# Designing a minibinder against a Klebsiella S24 family peptidase

The target is an S24 family peptidase from Klebsiella.

Target sequence: MNTGGEHEAKVQSRNSASDTFRVDVLDLTVSAGPGIINNEFIEVLRSVEYSESDARQMFNGRKADQIRIINVRGDSMSGTIEPGDLLFVDISVQRFDGDGIYAFLYDETAHVKRLQMMKDKLIVISDNKTYVPWEPIEKDEMNRVFVFGKVIGSMPQTYRKHG

Starting binder sequence: MQVFRFPNIESALLILLMLFGRKAYDEVKEILKKDPNAKPYLTKDGKEILVISKGEIYLFKRN

Predicted complex (target, then binder):
Amino acid sequence: MNTGGEHEAKVQSRNSASDTFRVDVLDLTVSAGPGIINNEFIEVLRSVEYSESDARQMFNGRKADQIRIINVRGDSMSGTIEPGDLLFVDISVQRFDGDGIYAFLYDETAHVKRLQMMKDKLIVISDNKTYVPWEPIEKDEMNRVFVFGKVIGSMPQTYRKHG
Amino acid sequence: MQVFRFPNIESALLILLMLFGRKAYDEVKEILKKDPNAKPYLTKDGKEILVISKGEIYLFKRN
Repeated sequence: MNTGGEHEAKVQSRNSASDTFRVDVLDLTVSAGPGIINNEFIEVLRSVEYSESDARQMFNGRKADQIRIINVRGDSMSGTIEPGDLLFVDISVQRFDGDGIYAFLYDETAHVKRLQMMKDKLIVISDNKTYVPWEPIEKDEMNRVFVFGKVIGSMPQTYRKHG
Repeated sequence: MQVFRFPNIESALLILLMLFGRKAYDEVKEILKKDPNAKPYLTKDGKEILVISKGEIYLFKRN
């Protein structure tokens, strides 16, 4: 192990990120209903590092560069994912690979919804039952769906003061 | 090569930031700032974005 006096290594990114579990947090506006992305800017807000133990539990052996953290701004998944929660998204999943919660584009807007395949139709489910169900996406229209990730977990951002 | 045109710029910027990285996102933002008529396209496999601006094609790839 070489411990030279190299105090400031300029990291030129010829490689992916280091071996630490550093995950980017993105400030994204994701539609929670029949809507469009608002005019808010999109920017990497920060990186978050997780201990190896936490990462193993949370990400099941996925690499850090497979994961993005996004904020949820809508309430269409309330009961499962609340507005303000952090969503952990596996971006290596870019197609429907079984029932679950996905981040996807449909026509013009990004959505986070539960997807279910029923026979040959893709069913789009808002877990908040006050939302009107989508019409099923028919087999010949499934190419209008671009999955860009699968939600593998979420984390509430609730602070409680005890002192 | 089959491509999908992004129907709005916000969707393109979302995919750039989620899948292509900060550098590609910033570069495309600059192109679009200089040319509001620039048109972004996503290849069907999701691995490349093409931006057509003023007769030029800018290609962005991810792993």

All structures and binding outcomes here are computational predictions, and none has been measured.

## Trial 1: L14N + L32Y + K44R

Predicted affinity with L14N + L32Y + K44R falls below that of the parent, meaning the best design so far, here the starting binder. The mutations lie in the binder's first helix, its second helix and a loop, respectively. Neither design can be placed reliably on the target, so no contact explains the loss. The parent stays.

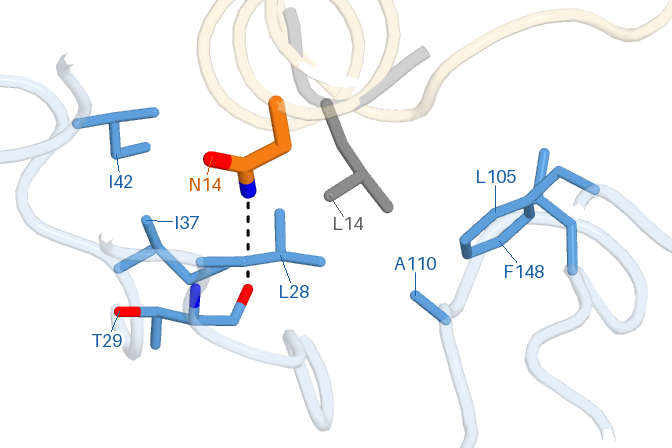
Close-up of L14N near target Leu28, Ile37, Ile42 and Phe148, with the old side chain gray, the new one orange and target residues blue. In every panel, a dashed line is a polar contact in that particular model; some don't hold up in repeat predictions, and the text doesn't count them.

## Trial 2: I15L + L17I + L19Y

For this binder, I15L + L17I + L19Y is predicted to hinder binding. In the first helix, two aliphatic side chains change their branching and another becomes a larger aromatic with a hydroxyl. The binding mode remains uncertain and no single mutation can be blamed. None is kept.

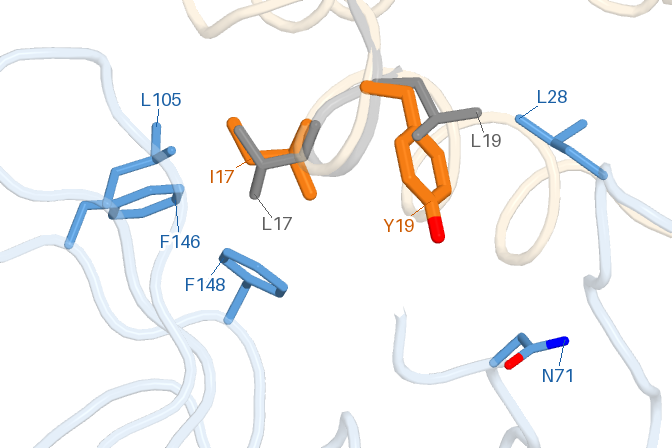
L17I + L19Y with target Leu28, Leu105, Phe146 and Phe148, the old binder laid onto the new pose.

## Trial 3: L14N

If the binder acquires L14N alone, the complex is expected to be less stable. Asparagine is polar and favors helices less than leucine does. Either property could matter, but without a dependable model of the complex we cannot say which. Leu14 stays.

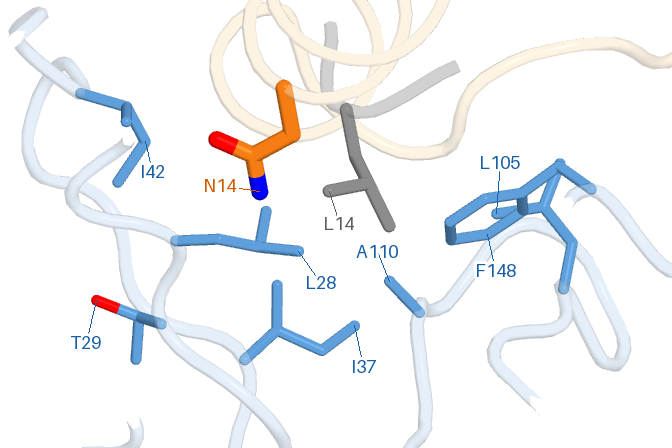
L14N among target Leu28, Ile37, Ile42, Leu105 and Phe148.

## Trial 4: S11V + L14Y + R62H

With S11V + L14Y + R62H in place, the binder underperforms the parent in the prediction. The first helix gains a β-branched residue and an aromatic ring, while a loop near the C-terminus loses a dependable positive charge. There is still no settled arrangement to interpret, and the set is dropped.

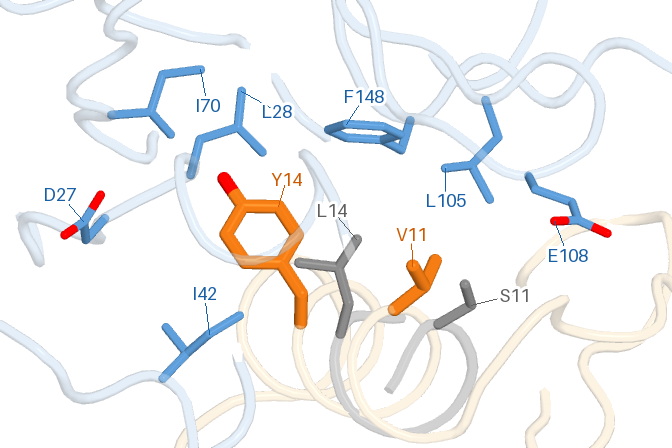
S11V + L14Y beside target Leu28, Ile42, Leu105, Glu108 and Phe148.

## Trial 5: E10K + Y25R + K44R

Predicted affinity with E10K + Y25R + K44R improves over the parent, and the binder now takes up a well-defined position. Lys10, in its first helix, rests against target Asn39. Arg25, in its second helix, forms a salt bridge with target Glu43 and a hydrogen bond to the backbone of target Ile42. Arg44 reaches from a binder loop to hydrogen-bond with the backbone of target Val145.

Arginine suits such sites because its long side chain ends in a charged group that donates hydrogen bonds to both carboxylates and backbone carbonyls. The mutations arrive together, however, so none can claim the gain alone. All three are carried into the new parent.

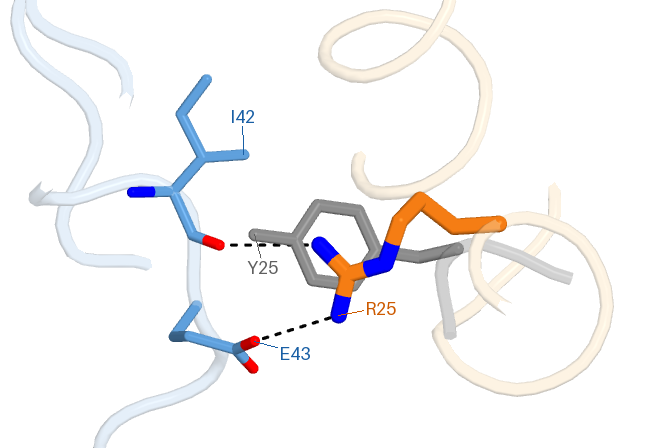
Y25R next to target Ile42 and Glu43.

## Trial 6: L14N

For this binder, L14N is predicted to hinder binding severely. In the parent, Leu14 lies against target Leu28 and Phe148; with asparagine, the model no longer finds a reliable fit. The likely reason is that an amide gives up water to enter this nonpolar patch and gains little in return. The parent is unchanged.

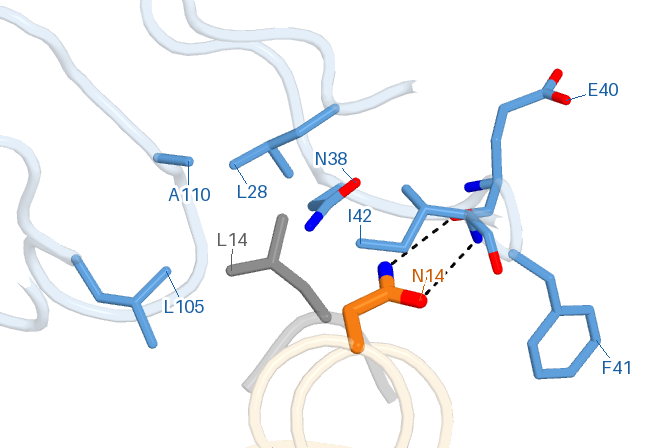
L14N with target Leu28, Phe41, Ile42 and Leu105.

## Trial 7: L17F

Should the binder acquire L17F, the modelled complex becomes less stable. Leu17, in the first helix, contacts target Ile42, Glu43 and Val44. Phenylalanine keeps Ile42 and reaches Leu26, but gives up Glu43 and Val44, and the binder shifts.

Binder Phe4 loses target Leu105 and Phe146, and binder Pro7 loses target Asp107. Binder Arg25 gains a salt bridge with target Asp24 but also approaches the like-charged Arg68. The ring appears to fit only at a cost elsewhere, and Leu17 is retained.

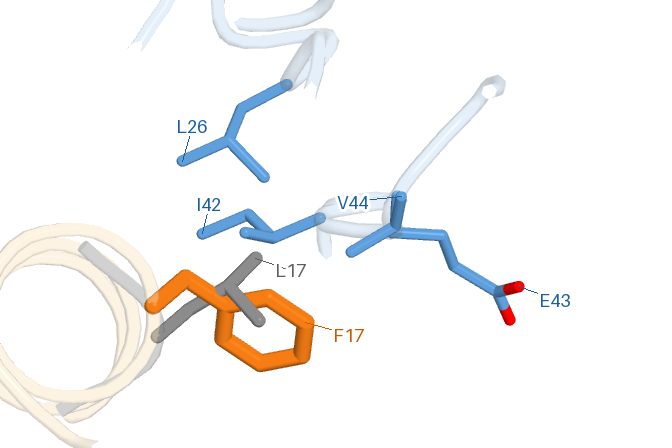
L17F beside target Leu26, Ile42, Glu43 and Val44.

## Trial 8: I9P + S11K + L14N

With I9P + S11K + L14N in place, the binder is predicted to fall far short of the parent, and its placement becomes uncertain. In the parent's first helix, Ile9 has no lasting target contact, Ser11 touches target Leu105, and Leu14 meets target Leu28 and Phe148. L14N alone already causes a large drop, so this trial says little about the other two. All are discarded.

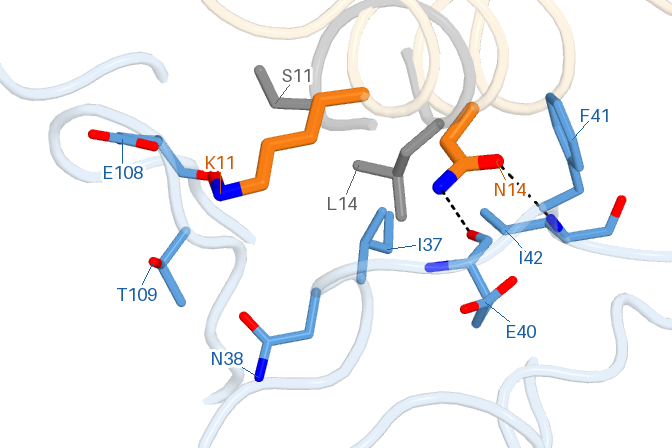
S11K + L14N near target Ile37, Phe41, Ile42 and Glu108.

## Trial 9: I9P

Predicted affinity with I9P diminishes relative to the parent, and the binder loses its defined position. Ile9 makes no consistent contact with the target, so direct contacts do not explain this. Proline restricts the backbone and may alter how the start of the helix sits. Ile9 stays.

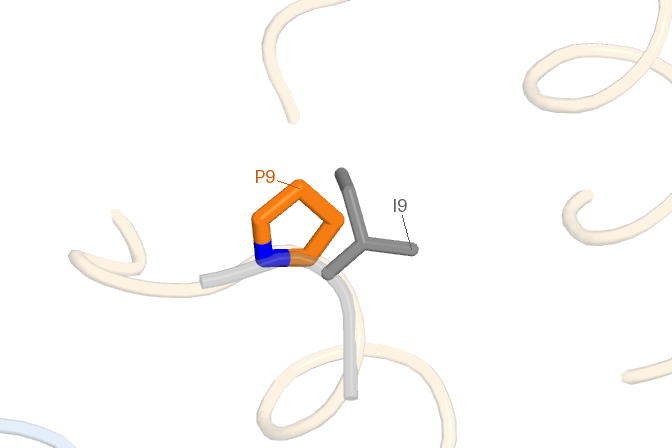
I9P, with no target residue close enough to be drawn.

## Trial 10: M18I

For this binder, M18I is expected to hinder binding greatly. Met18 extends from the first helix into a pocket formed by target Leu26, Arg68, Ile70, Val89, Ile91 and Phe148, and its backbone hydrogen-bonds to Arg68. With isoleucine, no convincing binding mode remains.

Both residues are hydrophobic, so shape is the probable cause. Methionine is long and flexible, whereas isoleucine is shorter and carries its bulk next to the backbone. Met18 is kept.

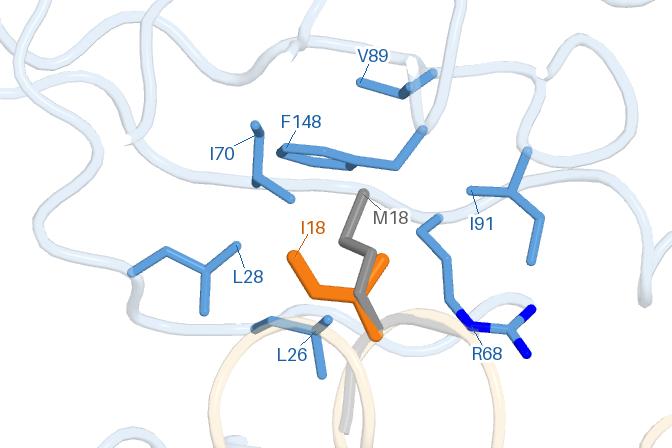
M18I surrounded by target Leu26, Arg68, Ile70, Val89, Ile91 and Phe148.

## Trial 11: S11K

If the binder acquires S11K alone, the complex is predicted to be much less stable. The small binder Ser11 sits against target Leu105, and with lysine the binder cannot be placed with confidence. A long, charged side chain probably has too little room at this close approach of the helix. The mutation is dropped.

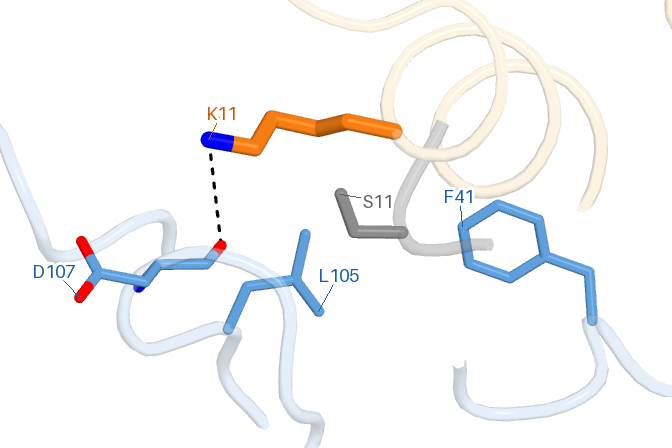
S11K near target Phe41, Leu105 and Asp107.

## Trial 12: D45S

With D45S in place, the binder is computed to underperform the parent. Both aspartate and serine only graze target Gln94 from this binder loop, so the local contact offers no explanation.

Elsewhere, binder Arg44 loses its hydrogen bond to the backbone of target Val145, binder Asn8 loses one to the backbone of target Glu108, and binder Phe6 leaves target Leu105. New contacts from binder Lys10 to target Asn39 and from binder Met18 to target Leu28 apparently do not compensate. Asp45 may help hold the loop that presents Arg44, and it stays.

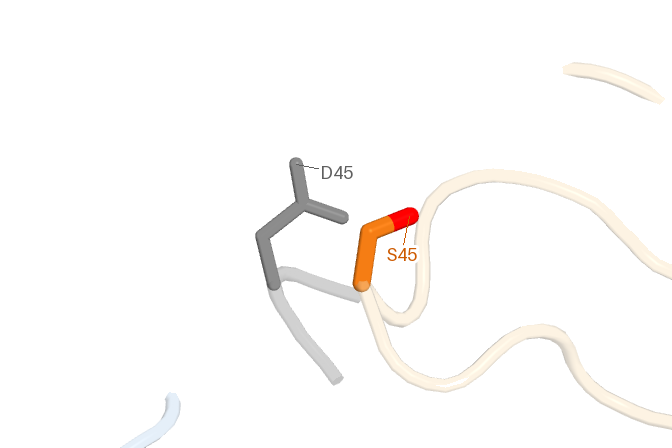
D45S, with no target residue near enough to appear.

## Trial 13: K10Y

Predicted affinity with K10Y drops below the parent's. Binder Lys10 lies against target Asn39, while the tyrosine variant has no reliable placement. A rigid, neutral ring may suit this polar loop of the target less well than a flexible, positively charged chain. Lys10 is retained.

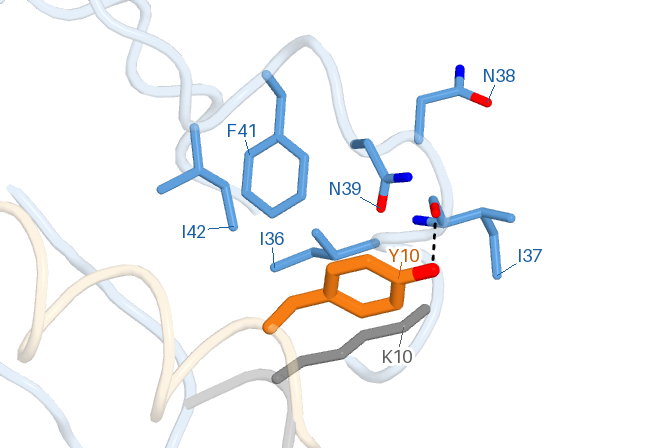
K10Y beside target Ile37, Asn38, Asn39 and Phe41.

## Trial 14: L14W

For this binder, L14W is predicted to hinder binding strongly. Tryptophan replaces the leucine that meets target Leu28 and Phe148, and the defined binding mode disappears. Extra nonpolar surface is not enough, presumably because the indole is too large. Since asparagine also fares poorly, the site seems to require both leucine's size and its hydrophobicity. The parent stays.

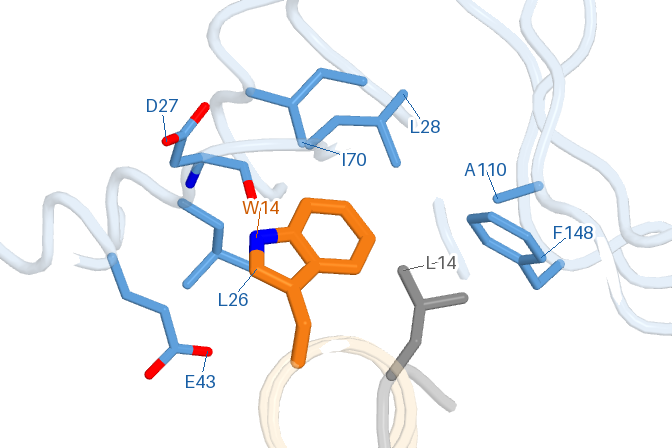
L14W among target Leu26, Leu28, Ile70 and Phe148.

## Trial 15: F4I

Should the binder acquire F4I, the complex is expected to be less stable. Phe4, on the binder's first strand, contacts target Leu105 and Phe146; with isoleucine the arrangement becomes uncertain. The smaller side chain probably lacks the reach and flat face needed to cover these residues. Phe4 is kept.

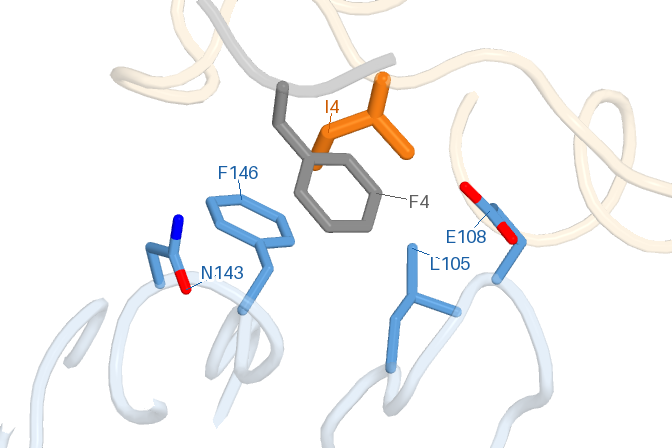
F4I with target Leu105, Glu108, Asn143 and Phe146.

## Trial 16: P7K

With P7K in place, the binder is predicted to outperform the parent by a wide margin. Pro7, in the loop before the first helix, rests against target Asp107 and Glu108. Lys7 instead hydrogen-bonds to Glu108 through its backbone. Binder Asn8 adds its own backbone hydrogen bond to Glu108, and both Asn8 and binder Phe4 now lean on that residue. In exchange, Phe4 loses target Leu105 and Phe146, and binder Phe6 loses its close contact with Leu105.

Proline has no backbone NH, so replacing it supplies a donor and frees the loop. This may matter more than lysine's charge, since Lys7 shows no salt bridge. P7K is carried into the new parent.

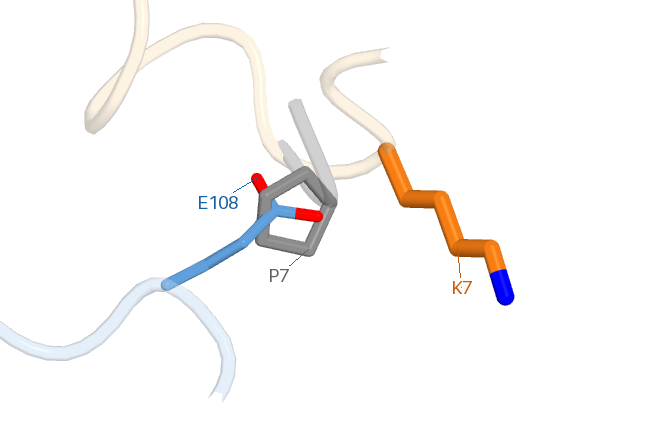
P7K beside target Glu108, the old binder laid onto the new pose.

## Trial 17: F6I + K10A + E27D

Predicted affinity with F6I + K10A + E27D falls far below the parent's. In this parent, binder Lys10 contacts target Asn39 and forms a salt bridge with target Glu40; alanine merely brushes target Ile37. Binder loop position 6 only skims target Leu105 and Glu108 with either residue, and position 27, in the second helix, has no persistent target contact.

The binder shifts. Its Ser11 picks up target Thr109 and Ala110, but its Phe4 and Asn8 lose their contacts with target Glu108. The lost salt bridge is a plausible contributor, although the three mutations cannot be separated. None is kept.

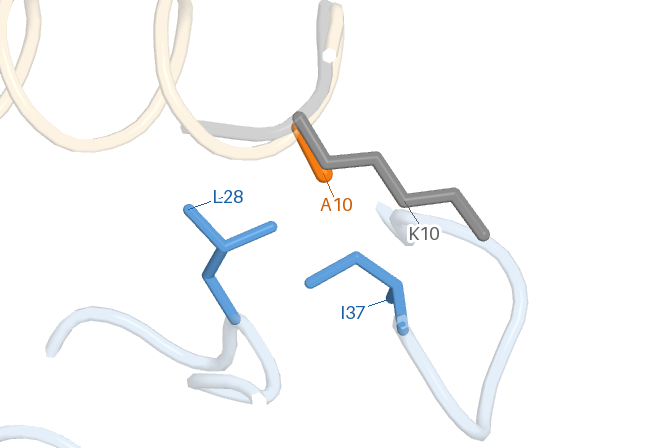
K10A near target Leu28 and Ile37, the old binder laid onto the new pose.

## Trial 18: S11K

For this binder, S11K is again predicted to hinder binding severely. Binder Ser11 now sits against target Glu108 and hydrogen-bonds to it. Lysine could in principle pair with that glutamate, yet the model yields no trustworthy complex. As in Trial 11, crowding is the likely cause: a complementary charge is of little use if the side chain cannot fit. Ser11 stays.

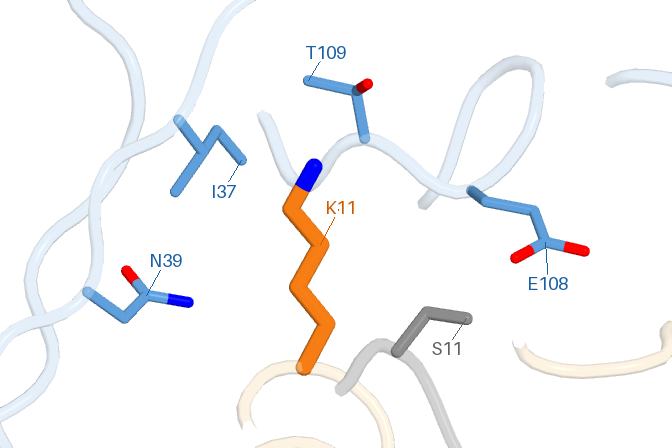
S11K with target Ile37, Asn39, Glu108 and Thr109.

## Trial 19: L42I

If the binder acquires L42I, the complex is predicted to be more stable. Position 42, on the binder's second strand, contacts target Phe146 with either side chain. Binder Phe4 regains Phe146, while binder Leu19 loses it. Binder Lys10 no longer lies against target Glu40, and binder Arg62 loses a hydrogen bond to target Gln94.

These exchanges do not clearly explain the gain. β-branched isoleucine favors strands and may adjust the packing around target Phe146. L42I is carried forward.

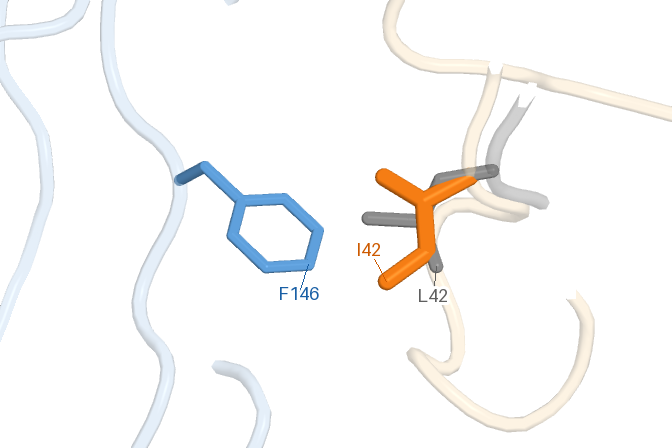
L42I beside target Phe146.

## The final design

The best design overall comes from Trial 19 and carries P7K + E10K + Y25R + L42I + K44R. Its predicted binding is far better than the starting binder's, and its interface is modelled with confidence.

Final binder sequence: MQVFRFKNIKSALLILLMLFGRKARDEVKEILKKDPNAKPYITRDGKEILVISKGEIYLFKRN

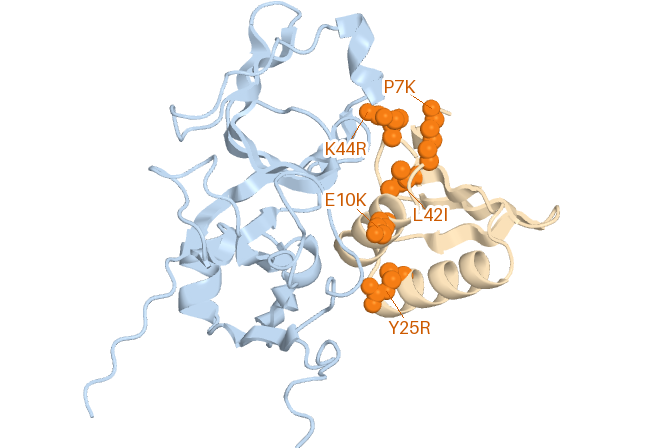
The whole final complex, with the target pale blue, the binder pale orange and side chains that differ from the start as orange spheres.

## What this target wants from a binder

The predictions favor a hydrophobic helix face with closely fitted side chains. Binder position 18 does best with flexible methionine, in the pocket lined by target Leu26, Ile70, Val89, Ile91 and Phe148. Positions 14 and 17 favor leucine, and both touch target Ile42. Binder Ile15 and Leu19 extend this surface over target Phe148, though neither is tested alone. From the binder's strands, an aromatic Phe4 and a β-branched Ile42 cover target Phe146.

Polar contacts surround this core. Target Glu108 engages the binder backbone at positions 7 and 8, along with a small Ser11. Binder Arg22 and Arg25 pair with target Glu43, while binder Arg44 and Arg62 hydrogen-bond to the backbones of target Val145 and Ile91. Lysine at binder position 10 and aspartate at 45 are also favored, although neither is a main contact in the final model.

The predictions argue against proline at binder positions 7 and 9, lysine at 11, polar or bulky residues at 14, phenylalanine at 17, and isoleucine at 4 or 18. Across the core, they favor matching the target's shape over simply adding nonpolar bulk.